# Redesigning a nanobody against NXNL2

The starting design was a 126-residue nanobody against human nucleoredoxin-like protein 2 (NXNL2).

Target: MVDILGERHLVTCKGATVEAEAALQNKVVALYFAAARCAPSRDFTPLLCDFYTALVAEARRPAPFEVVFVSADGSSQEMLDFMRELHGAWLALPFHDPYRHELRKRYNVTAIPKLVIVKQNGEVITNKGRKQIRERGLACFQDWVEAADIFQNFSV

Starting nanobody: QLQLVESGGGLVQPGGSLRLSCEASGFTFSDYAMGWYRQAPGKQRELVAFITSGGSTNYADSVKGRFTISRDNAKNTVYLQMNSLRPEDTAIYYCAAGEYTIEMDSGSYEVTYDYWGKGTPVTVSS

Structures and outcomes alike came from prediction, not measurement. Numbering is sequential along each chain.

The nanobody's CDR3 loop paired its backbone with target Thr110 and Ile112, while its Glu99 formed salt bridges with target Arg130 and Arg134. CDR1 also leaned on that arginine-bearing helix, and CDR2 hydrogen-bonded to target Asp43. Each design below changed the reference, the best nanobody so far.

## p.Thr28Glu/p.Met104Trp

In CDR1, Thr28 grazed target Arg134; in CDR3, Met104 lay against target Arg104, Thr110 and Ile112. Following these changes, the complex showed impaired predicted binding, and neither was kept. Trp104 reached more target residues and Glu28 still only grazed Arg134, so their contacts do not explain the loss.

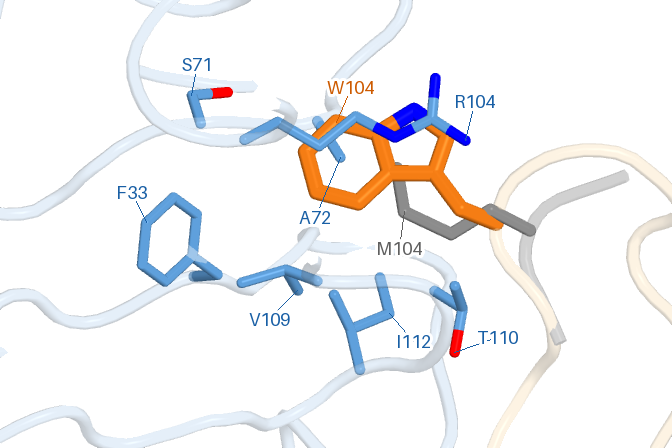
The p.Met104Trp change (old side chain gray, new orange) among target residues (blue) including Phe33, Arg104 and Ile112. Each close-up shows one of several predicted models, with close polar atoms joined by dashes; the text follows the consensus of the predictions, so the two can differ.

## p.Ser53Tyr/p.Ser56Arg/p.Met104Trp

This design paired the same tryptophan with two CDR2 changes. Ser53 had hydrogen-bonded to target Asp43, and Ser56 had no lasting partner. The predicted result was a gain in binding, making this the reference.

Tyr53 rested on target Asp43 and Arg56 on target Ala39. Trp104 kept the backbone bond and added target Phe33, Ala72 and Val109, a nonpolar patch suited to a large ring. Binder Asp31 gained two salt bridges. No single change can take the credit.

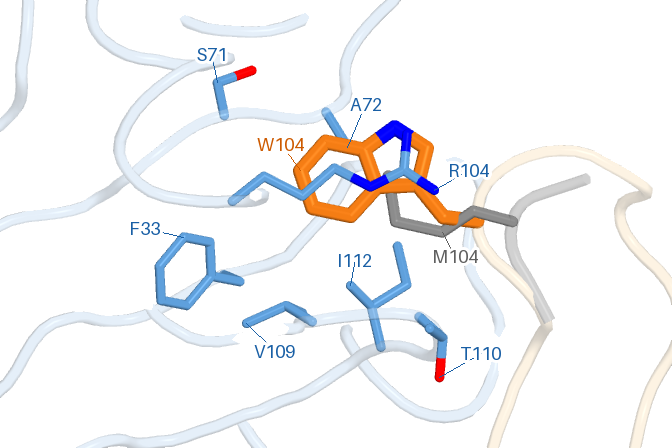
The p.Met104Trp change beside target Phe33, Ala72 and Val109.

## p.Tyr53Ser/p.Arg56Ser/p.Glu103Ile

Tyr53 and Arg56 touched target Asp43 and Ala39, while CDR3's Glu103 skimmed target Thr110 and Ala111. Carrying these changes, the binder matched the reference in predicted binding, without replacing it. Ser53 regained its hydrogen bond, Ser56 lost contact and Ile103 stayed peripheral. The larger CDR2 residues appeared dispensable in this combination.

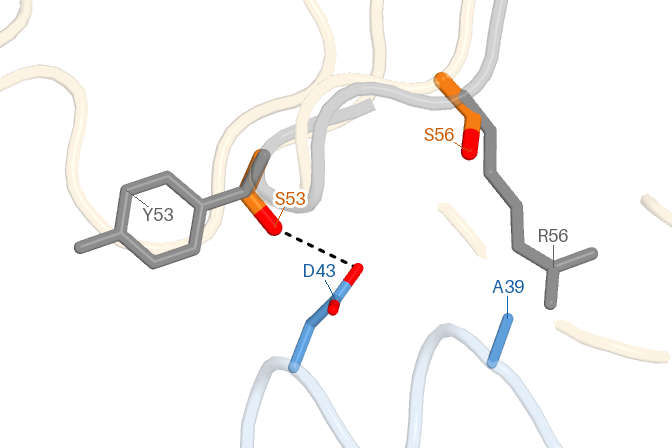
The p.Tyr53Ser/p.Arg56Ser changes beside target Ala39 and Asp43.

## p.Asp105Ala

CDR3's Asp105 formed a salt bridge with target Arg104. For p.Asp105Ala, predicted binding was much lower. Alanine found no partner, and CDR2 lost contacts with target Ala39 and Asp43. The charge pair probably helped position the whole nanobody.

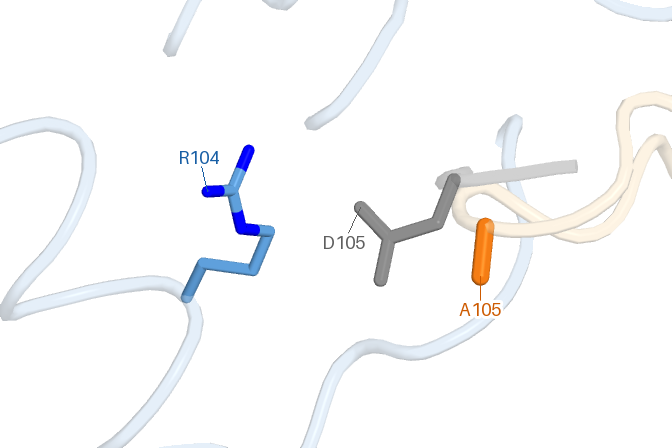
The p.Asp105Ala change beside target Arg104.

## p.Asp31Ile

CDR1's Asp31 touched target Phe44 and paired with target Arg130 and Arg134. Following p.Asp31Ile, modelled binding was severely impaired. Ile31 made only a backbone hydrogen bond to Arg134. A nonpolar side chain cannot balance two arginines, which likely explains the drop.

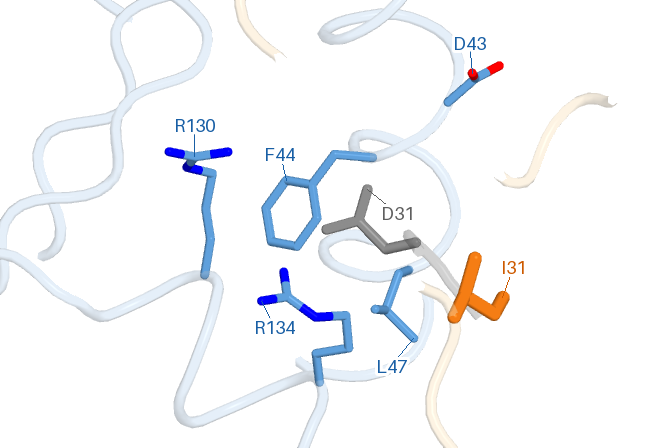
The p.Asp31Ile change near target Phe44, Arg130 and Arg134.

## p.Tyr53Thr/p.Arg56Ser

Tyr53 and Arg56, resting on target Asp43 and Ala39, were replaced again. The computed result was a large loss of binding. Thr53 hydrogen-bonded to Asp43, Ser56 sat free, and binder Asp31 lost both salt bridges. Since serines at both positions had been tolerated, that indirect loss may have mattered more.

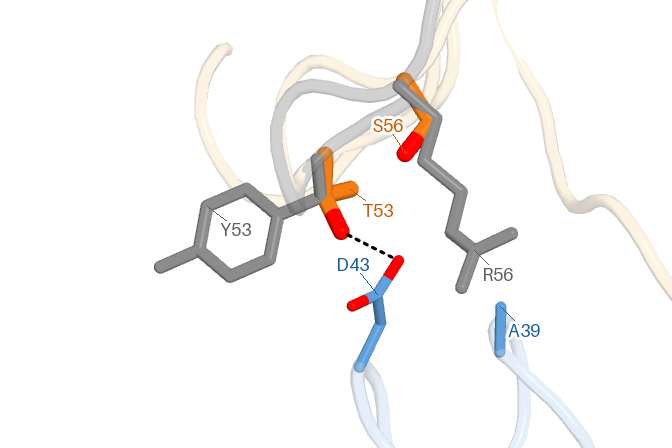
The p.Tyr53Thr/p.Arg56Ser changes near target Ala39 and Asp43.

## p.Phe50Tyr/p.Tyr53Ser/p.Arg56Ser

In CDR2, Phe50 had no regular partner, whereas Tyr53 and Arg56 met target Asp43 and Ala39. Carrying these changes, the binder formed a far weaker predicted interaction. Its placement was too uncertain to read contacts. Tyr50 is a suspect, but the tolerated double-serine design also carried Ile103.

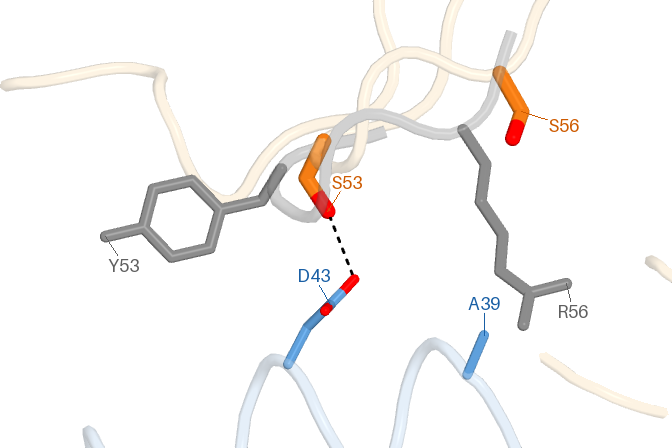
The p.Tyr53Ser/p.Arg56Ser changes with target Ala39 and Asp43.

## p.Ile102Met

CDR3's Ile102 sat against target Cys38 and Pro40, its backbone bonded to target Ile112. For p.Ile102Met, predicted binding was slightly higher, and this became the reference. Met102 kept the bond and the Cys38 contact but nestled against Ile112 instead of Pro40. Its flexible, unbranched chain may fit a little better.

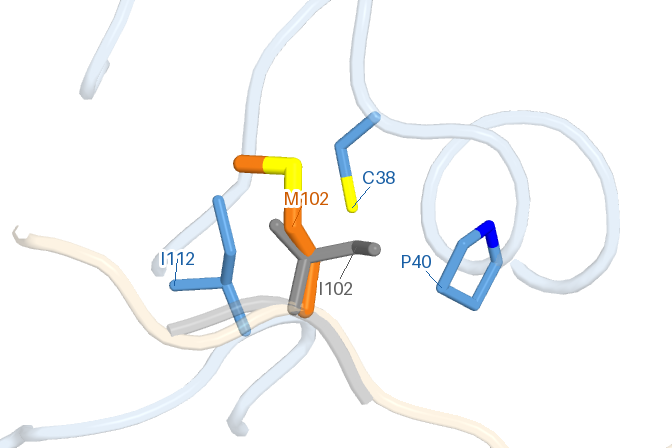
The p.Ile102Met change among target Cys38, Pro40 and Ile112.

## p.Phe27Tyr/p.Tyr113Phe/p.Asp114Glu

Phe27 (CDR1) and Tyr113 (CDR3) lacked stable contacts, while Asp114 (CDR3) paired with target Arg134. Following these changes, predicted binding was essentially unchanged, and the reference stood. Tyr27 reached target Glu135 and Arg136, and Phe113 stayed free. Glu114 paired with target Lys131 but remained near the like-charged Glu135, perhaps an even trade.

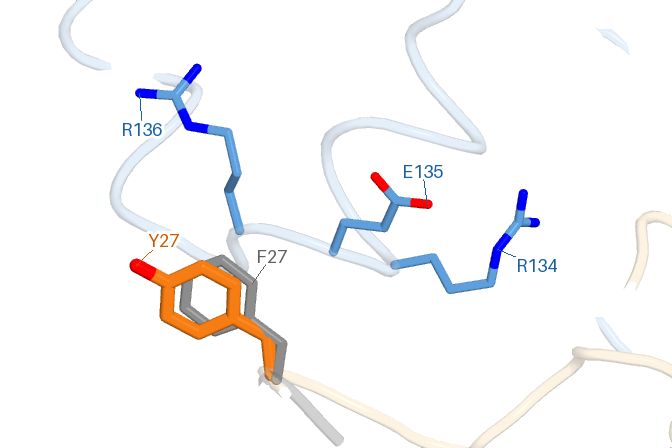
The p.Phe27Tyr change near target Arg134, Glu135 and Arg136.

## p.Thr28Asn/p.Tyr113Phe

Thr28 brushed target Arg134, and Tyr113 had no partner. The prediction was binding on a par with the reference, which stayed. Neither new residue engaged the target, suggesting that both positions contributed little.

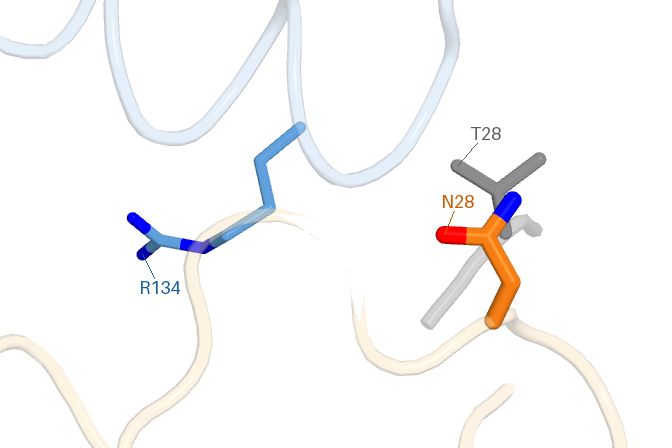
The p.Thr28Asn change near target Arg134.

## p.Phe27Ser/p.Thr28Ile/p.Asn58Tyr

Of Phe27, Thr28 and CDR2's Asn58, only Thr28 brushed the target, at Arg134. Carrying these changes, the binder was predicted to bind about as well, and none was kept. Ser27 hydrogen-bonded to the target backbone around Arg134, Ile28 skimmed target Leu47, and Tyr58 stayed free. Binder Asp31 and Tyr32 lost contacts, possibly cancelling the gains.

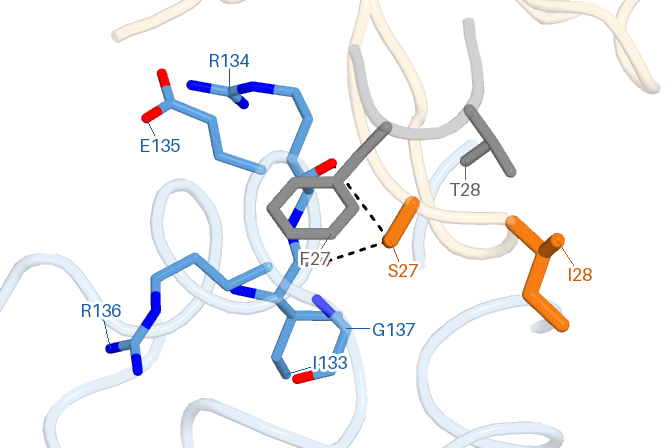
The p.Phe27Ser/p.Thr28Ile changes beside target Ile133 through Gly137.

## p.Tyr53Trp/p.Glu103Val/p.Tyr113Phe

Tyr53 now lay on target Leu47, Glu103 skimmed target Thr110 and Ala111, and Tyr113 was free. For this trio, modelled binding was steady, leaving the reference in place. Trp53 shifted to target Asp43 and the others gained nothing, so a bigger ring apparently offered little.

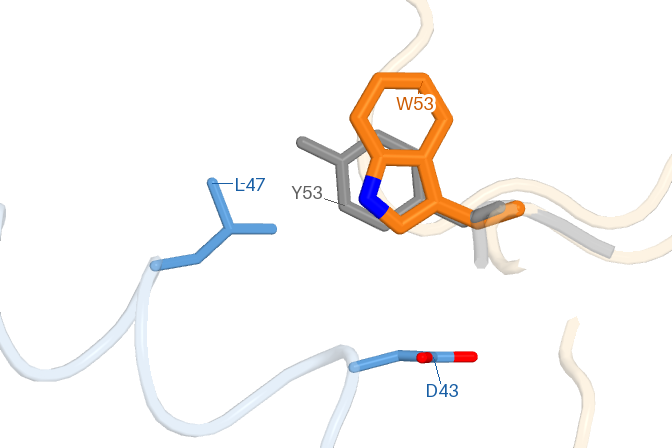
The p.Tyr53Trp change near target Asp43 and Leu47.

## p.Phe27Tyr/p.Ser108Lys

Neither Phe27 nor CDR3's Ser108 consistently touched the target. Following these changes, predicted binding stayed level, and neither was kept. Tyr27 met target Glu135, seemingly to little effect, while Lys108 found no partner.

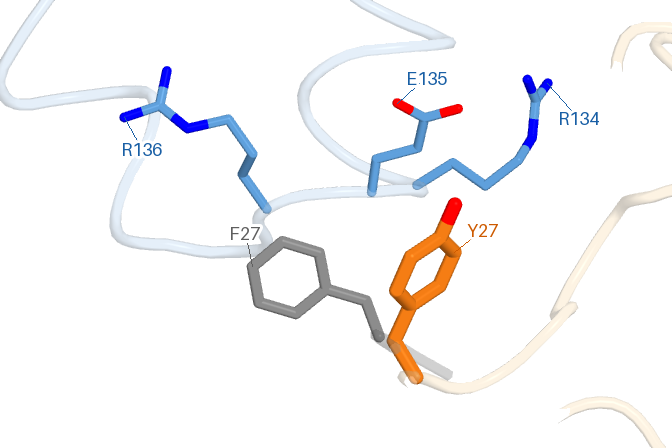
The p.Phe27Tyr change beside target Glu135 and its neighbours.

## p.Thr28Asn/p.Ser30Arg/p.Tyr113Phe

CDR1's Ser30 rested on target Leu47, Thr28 brushed target Arg134, and Tyr113 was free. The predicted result was a gain in binding, and all three changes entered the reference. Arg30 kept the Leu47 contact and added a salt bridge to target Asp50, as its long chain and charged tip allow. The other two changes made no contacts and had been neutral together, so arginine likely supplied the gain.

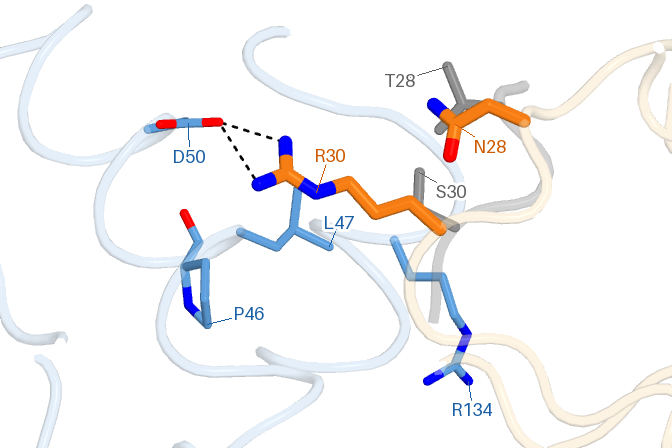
The p.Thr28Asn/p.Ser30Arg changes with target Leu47, Asp50 and Arg134.

## p.Asn28Lys/p.Glu103Val

Asn28 had no partner, and Glu103 skimmed target Thr110 and Ala111. Carrying these changes, the binder formed a slightly weaker predicted interaction. Neither position gained contacts. Binder Tyr100 slipped off target Ala39, but the cause of the dip is unclear.

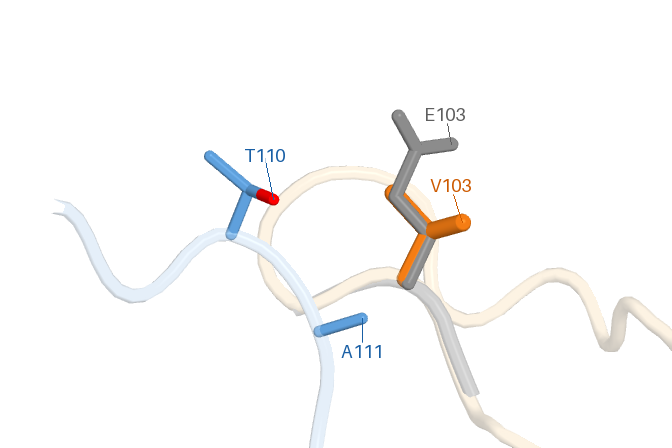
The p.Glu103Val change beside target Thr110 and Ala111.

## What NXNL2 wants from a binder

The best design carried p.Thr28Asn/p.Ser30Arg/p.Ser53Tyr/p.Ser56Arg/p.Ile102Met/p.Met104Trp/p.Tyr113Phe. It was predicted to bind far better than the start, with a confidently modelled interface.

Final nanobody: QLQLVESGGGLVQPGGSLRLSCEASGFNFRDYAMGWYRQAPGKQRELVAFITYGGRTNYADSVKGRFTISRDNAKNTVYLQMNSLRPEDTAIYYCAAGEYTMEWDSGSYEVTFDYWGKGTPVTVSS

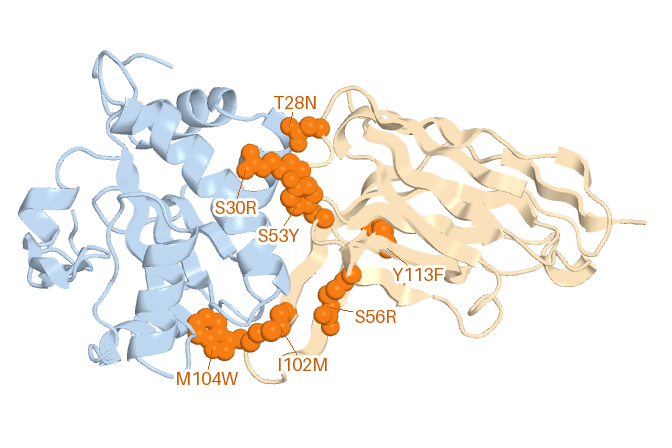
The final complex, with the target pale blue, the binder pale orange and changed side chains as orange spheres.

The predictions favored a CDR3 whose backbone pairs with target Thr110 and Ile112, with nonpolar side chains at binder positions 102 and 104. Methionine had a slight edge at 102, while tryptophan at 104 was never tested alone. Around this core, they favored complementary charges: binder Asp31 and Glu99 against target Arg130 and Arg134, binder Asp105 against target Arg104, and binder Arg30 against target Asp50. Binder Tyr100 and Tyr109 covered target Ala39 and Pro40, and binder Tyr32 and Tyr115 hydrogen-bonded to target Glu135, though none of these tyrosines was varied.

The clearest thing to avoid was a nonpolar replacement for binder Asp31 or Asp105. Shrinking binder positions 53 and 56 together was risky, and changes at 27, 28, 103 and 113 brought no evident predicted benefit of their own.